Scientist: The target is a bacterial secretin N-terminal domain-containing protein.

Target sequence: ATRTFALRYENAAALVAVLRPMISPDNPISANPGNNTLVITDYADNLDRIARVIASVDTPAGMDTDVVKLQQGTAVDVAAMVS

Starting minibinder: GEEEIEERAEELKEEQREELRELITENEDDPEVAEELIEKADESLDDIMEFFRENRASLRFLRRQLRNQIVVMEDLVEDANN

Structure prediction before any mutation:
Amino acid sequence: ATRTFALRYENAAALVAVLRPMISPDNPISANPGNNTLVITDYADNLDRIARVIASVDTPAGMDTDVVKLQQGTAVDVAAMVS
Amino acid sequence: GEEEIEERAEELKEEQREELRELITENEDDPEVAEELIEKADESLDDIMEFFRENRASLRFLRRQLRNQIVVMEDLVEDANN
């Protein structure tokens, strides 16, 4: 099956590299940077597992604690990286 | 400058590689499975570093991706034990 995952906080293109070990080498993973989504093909059970991992990393809590100290600067840095 | 950022990024990469190897070997008893996971972790780490360099990302961004990698590899090690 193929499933798409829209990310709210993390960068989809960056997560391709991070998530690759969870996906069979023959199965595709890619990102659509325009809408910040991941597109992943695997068995449904593995996609459910991957979805839970994505949810755990795509949170405000995943941003490091220095964000509180550098609120505006850190948020801008993340946006600049996506471009 | 940028040279200092690259030097620090390489230090982070090497620290991460050792942490991933330790994580895998401490939690996976089958040496063939452990080596497969280490190889996957190394390949993923190389791809993370390539993304960092190509996009001129910040060290803060890199550290976050490395933490995300730990989450992924912890899940993989737990799955391999099942």

Colleague: The structures and every shift in binding are computed predictions, with no measurement to confirm them.

Scientist: What do N55I and Q65M do to the binder? N55 has no steady target contact, while Q65 hydrogen-bonds to the target's E10 and rests on A14.

Colleague: Predicted affinity falls sharply, and the variant has no reliable placement on the target. Methionine cannot replace that hydrogen bond, which may matter, but N55I could share the blame.

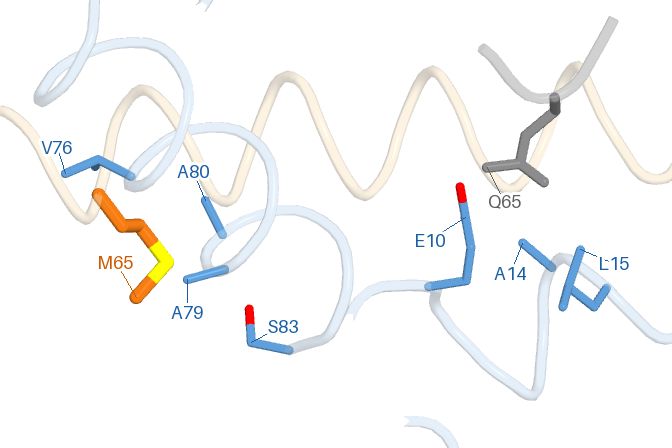
Q65M, overlaid on the earlier design's pose near target E10, A14 and L15, with the old side chain gray, the new one orange and target residues blue. Here and below, any dashes link polar atoms that lie close in one sampled model; the text counts only contacts that most of the models share.

Scientist: What about D47Y, V72W and D79W? D47 touches target A17, V72 meets V18 and M22, and D79 forms a salt bridge with R49.

Colleague: The variant is predicted to bind far more weakly, again without a trustworthy pose. Three bulky aromatics may be more than the closely fitted helices can accommodate.

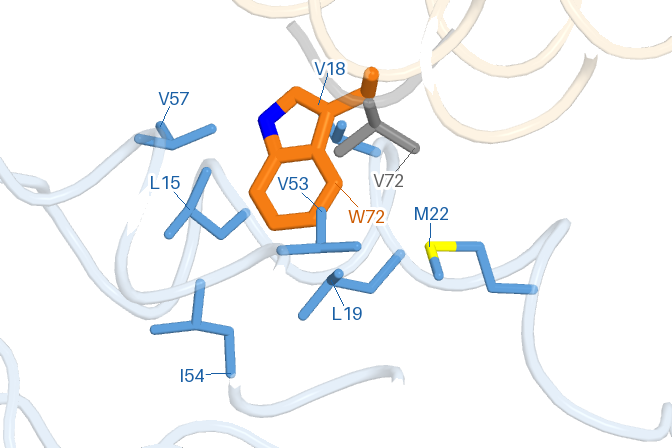
V72W among target V18, L19, M22 and V53.

Scientist: And N68W with L76W? In the third helix, N68 hydrogen-bonds to target E10 and touches V57, while L76 lies against P21 and M22.

Colleague: Predicted affinity drops steeply. Both tryptophans keep those partners and W68 also reaches G62, but the binder's V71 loses target V57. The large rings may prop the helix away.

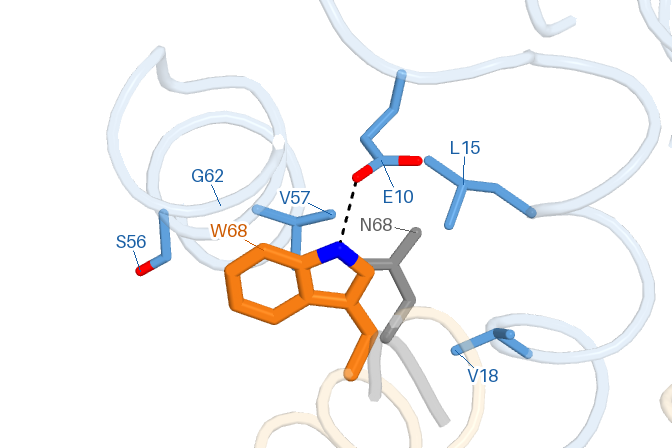
N68W beside target E10, V57 and G62.

Scientist: Take K40I, S44N and Q65R. K40 grazes target P21, S44 touches P21 and hydrogen-bonds to the A17 backbone, and Q65 has its bond to E10.

Colleague: Predicted binding is much weaker, so the starting design remains the incumbent. With no dependable pose, the contacts cannot tell us which mutation is responsible.

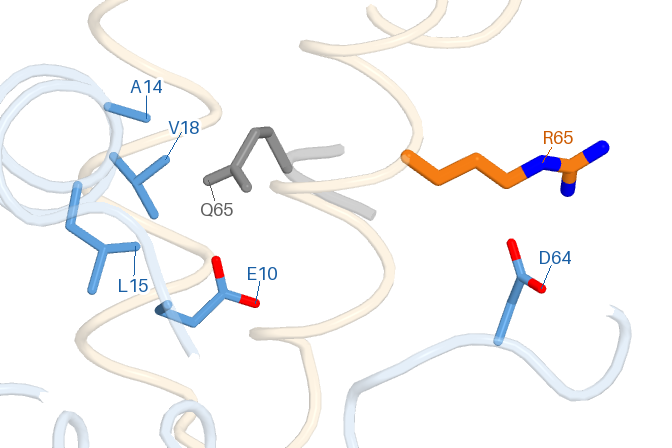
Q65R, overlaid on the earlier design's pose near target E10 and A14.

Scientist: How about F51I and Q65H? F51, in the second helix, covers target A13 and A14, and Q65 meets A14 and E10.

Colleague: That brings a large fall in predicted affinity. I51 only skims the alanines, and H65 keeps A14 without bonding to E10. The binder's D47 and I48 also lose A17, and F61 loses N11. Isoleucine may be too short to cover this flat patch.

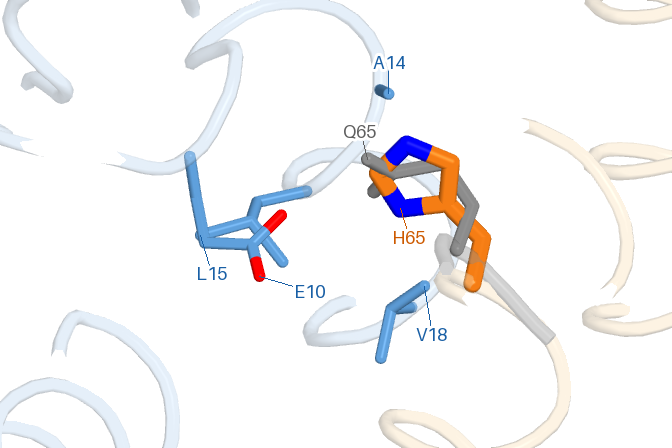
Q65H near target E10 and A14.

Scientist: Suppose we take I48T and F61M. I48 sits against target A17 and V18, and F61 against N11 and A14.

Colleague: Predicted affinity is about unchanged, and the incumbent stays. Both new side chains make only faint contact, and the binder's M73 loses P21 and D79 its salt bridge. However, R64 gains a hydrogen bond to the target's T59 backbone and N68 reaches L15, perhaps compensating.

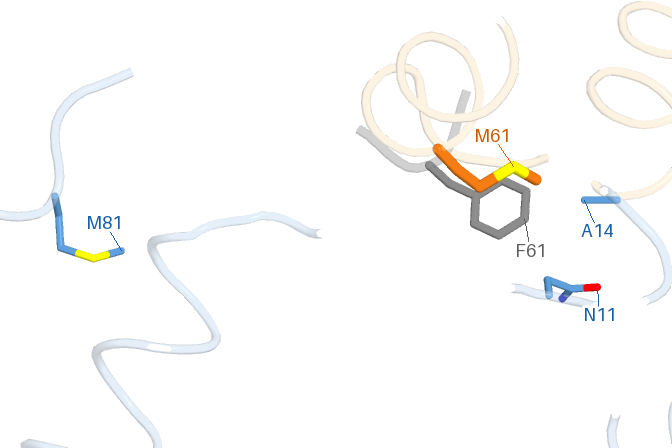
F61M near target N11 and A14.

Scientist: What of S44T, A57R and N68I? S44 bonds to the target's A17 backbone, N68 bonds to E10, and the binder's A57 sits in a loop without steady contact.

Colleague: This variant is predicted to bind more tightly and becomes the incumbent. I68 nestles against target E10, L15, V18 and V57, T44 meets V18 and P21, and R57 brushes N11. The binder's R64 gains a hydrogen bond to the V57 backbone.

Scientist: What does it give up?

Colleague: The hydrogen bonds from binder positions 44, 65 and 68, plus the packing of D47 and I48 on target A17. Burying isoleucine in a largely nonpolar patch plausibly outweighs that, though no mutation is isolated.

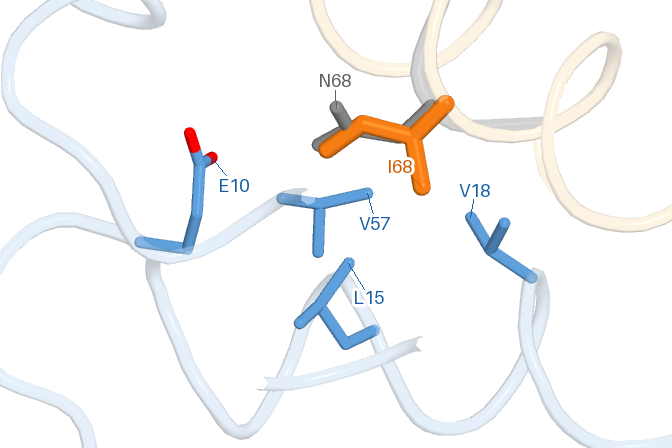
N68I among target E10, L15, V18 and V57.

Scientist: On that background, what about R60Y and L76Y? R60 forms a salt bridge with target D64, and L76 covers P21 and M22.

Colleague: Predicted affinity falls a long way. Y60 shifts to D66, and Y76 only grazes P21 and R49. The binder's T44, F61 and R64 lose contacts too. Removing the charge pair and crowding leucine's site could both contribute.

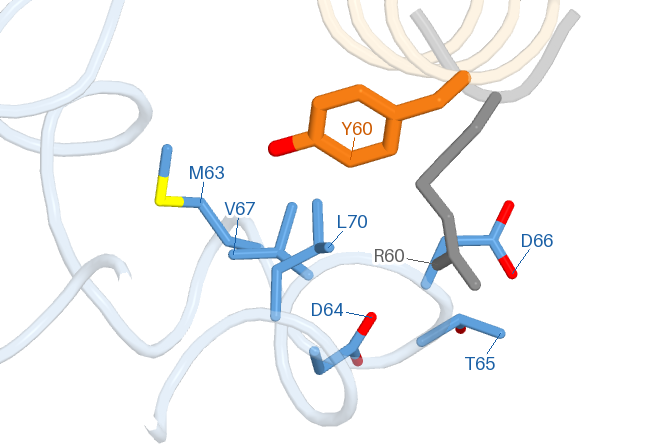
R60Y near target D64, T65 and D66.

Scientist: And I48F with R60Q? I48 now rests on target V18, and R60 pairs with D64.

Colleague: The variant is predicted to bind much more weakly. F48 merely brushes A14, A17 and V18, and Q60 hardly reaches D64, although the binder's Q65 regains its bond to E10. Neutral glutamine cannot form a salt bridge, and the ring may fit poorly.

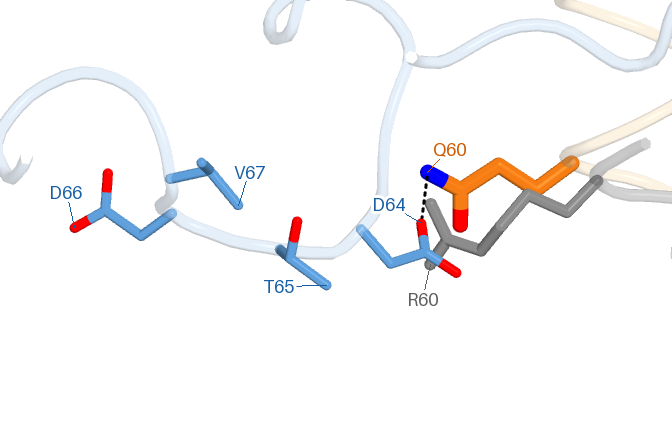
R60Q near target D64 and D66.

Scientist: Consider F51L and V71T. F51 lies over target A13 and A14, and V71 touches V57.

Colleague: The predicted loss of affinity is large. L51 skims A14 and A17, while T71 keeps V57. The binder's D75 gains M22, but K40 and T44 lose P21, and F61 loses N11. Leucine probably covers less than the ring, and threonine puts a hydroxyl against a nonpolar neighbor.

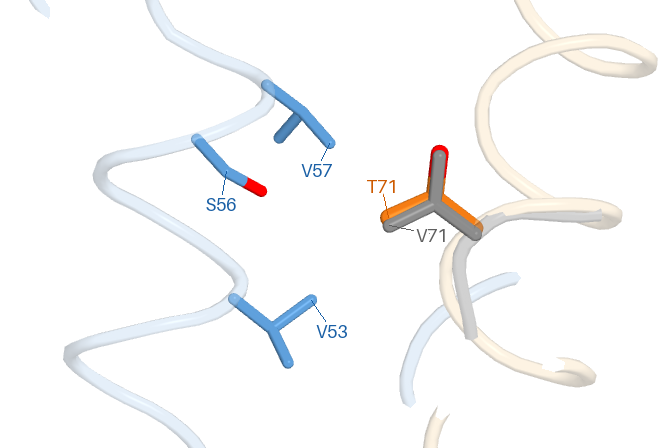
V71T near target V53, S56 and V57.

Scientist: What happens with I48V and Q65R? I48 contacts target V18, and Q65 contacts A14.

Colleague: Predicted affinity falls. R65 keeps A14 and makes a salt bridge with E10, but V48 has only glancing contact with A17 and V18. Thinner packing could cost something, yet threonine at 48 is tolerated in the earlier pair, so the contacts leave the cause unclear.

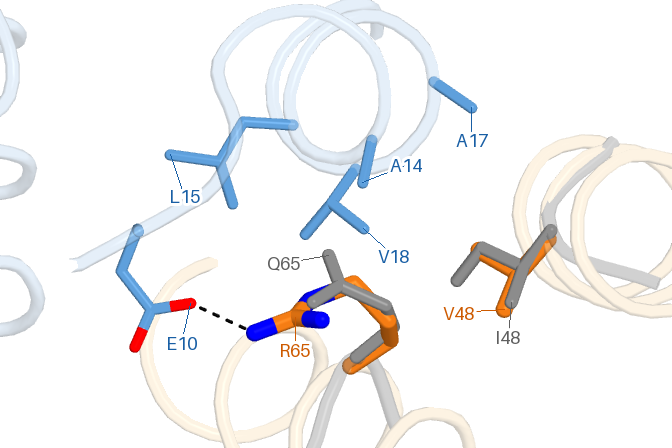
Q65R and I48V near target E10, A14, A17 and V18.

Scientist: How do T44Q, R60L and Q65E fare? T44 touches target V18 and P21, R60 pairs with D64, and Q65 rests on A14.

Colleague: Predicted binding is far weaker. Q44 adds a hydrogen bond to the V18 backbone and E65 keeps A14, but L60 has no steady partner. The binder's K40 loses P21, and R64 loses its backbone bond. Removing a positive charge and adding a negative one probably suits this acidic region poorly.

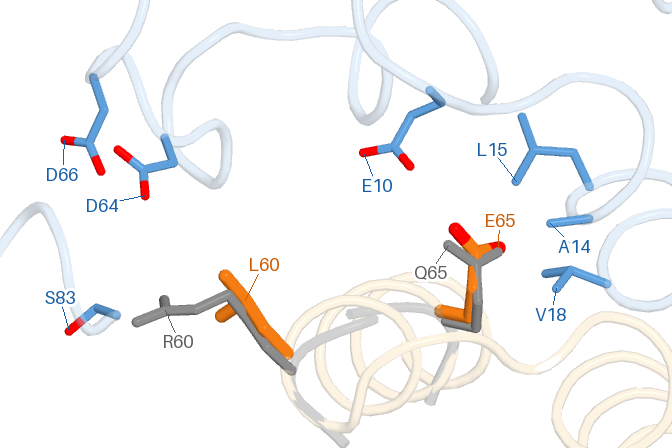
R60L and Q65E near target E10, A14 and D64.

Scientist: What about R67Q and D79Q? R67 has no steady contact, and D79 forms a salt bridge with target R49.

Colleague: Predicted affinity rises, and both mutations join the incumbent. Q79 still lies against R49 without the salt bridge, and Q67 has no steady partner. That charge pair appears dispensable here, but the contacts don't explain the gain.

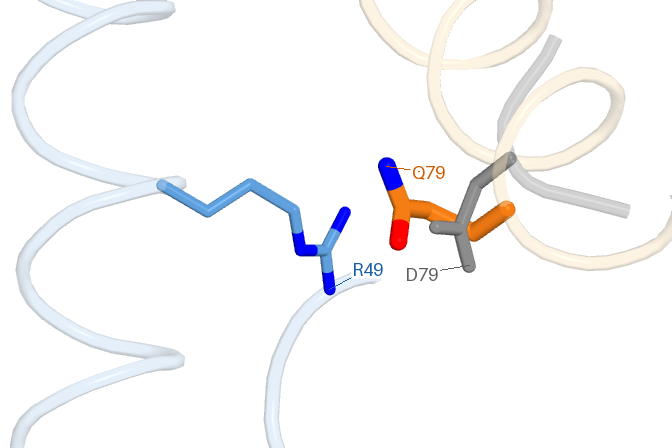
D79Q beside target R49.

Scientist: And T44V with Q69M? T44 meets target V18 and P21, while Q69 just brushes V18.

Colleague: This one is predicted to bind more weakly. V44 keeps P21 but loses V18, and M69 still only grazes V18. The added hydrophobicity seems to buy no extra packing.

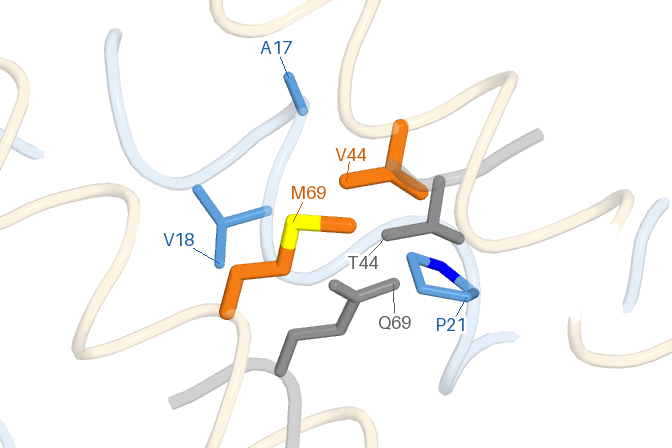
T44V and Q69M near target A17, V18 and P21.

Scientist: Take E2P and E43T, in the binder's first and second helices. Neither glutamate has a steady target contact.

Colleague: The variant is predicted to bind more tightly and takes over as incumbent. Neither replacement makes steady contact either. Proline can suit the start of a helix, and less negative charge might help, but both ideas are speculation.

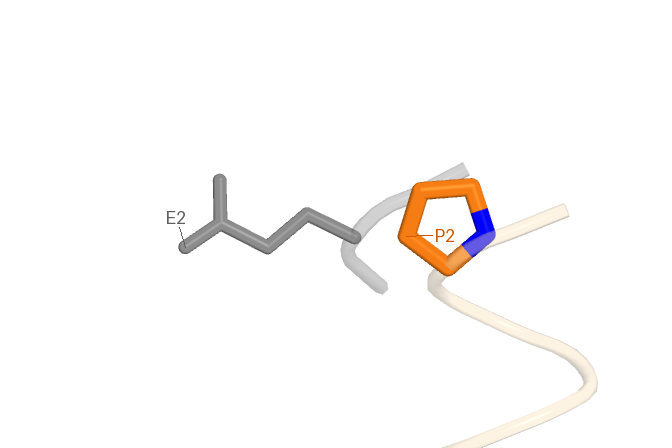
E2P, with no target residue close enough to draw.

Scientist: What about D47E and F51I? D47 now only grazes target A17, and F51 covers A13 and A14.

Colleague: Predicted affinity declines. E47 settles against A17, but I51 loses A13 and only skims A14 and A17, while the binder's Q65 loses A14. As with the other replacements at 51, a smaller side chain seems to leave the alanines poorly covered.

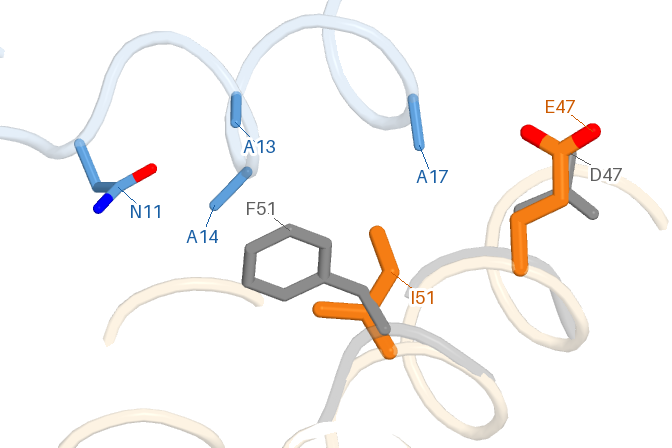
F51I and D47E near target A13, A14 and A17.

Scientist: Which design comes out best overall?

Colleague: The incumbent, carrying E2P, E43T, S44T, A57R, R67Q, N68I and D79Q. It has a confidently modelled interface and is predicted to bind far more tightly than the start.

Final sequence: GPEEIEERAEELKEEQREELRELITENEDDPEVAEELIEKADTTLDDIMEFFRENRRSLRFLRRQLQIQIVVMEDLVEQANN

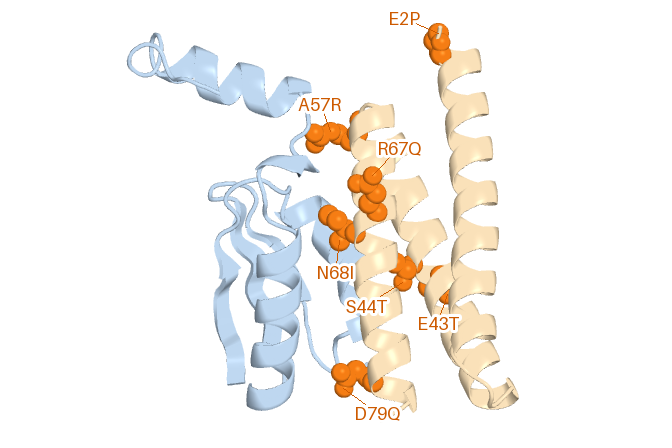
The whole final complex, with the target pale blue, the binder pale orange and side chains that differ from the start as orange spheres.

Scientist: So what does this target want from a binder?

Colleague: The predictions favor a nonpolar core of moderately sized side chains. The binder's I68 meets target L15, V18 and V57, supported by V71 on V57, V72 on M22, and L76 on P21 and M22. From the second helix, T44 and I48 meet V18, and F51 lays an aromatic ring over A13 and A14.

Around that core they favor complementary charges: binder R64 with target E10, and D75 with R49. Arginine is also preferred at 60, near target D64, though in the final model it hydrogen-bonds to T65. Glutamine suits 65, against A14, and suffices at 79.

Scientist: And what should be avoided?

Colleague: The predictions disfavor large aromatics at binder positions 48, 68, 72 and 76, smaller side chains at 51, and replacing R60 or Q65. Each of those changes comes with other mutations, so these are patterns rather than isolated effects.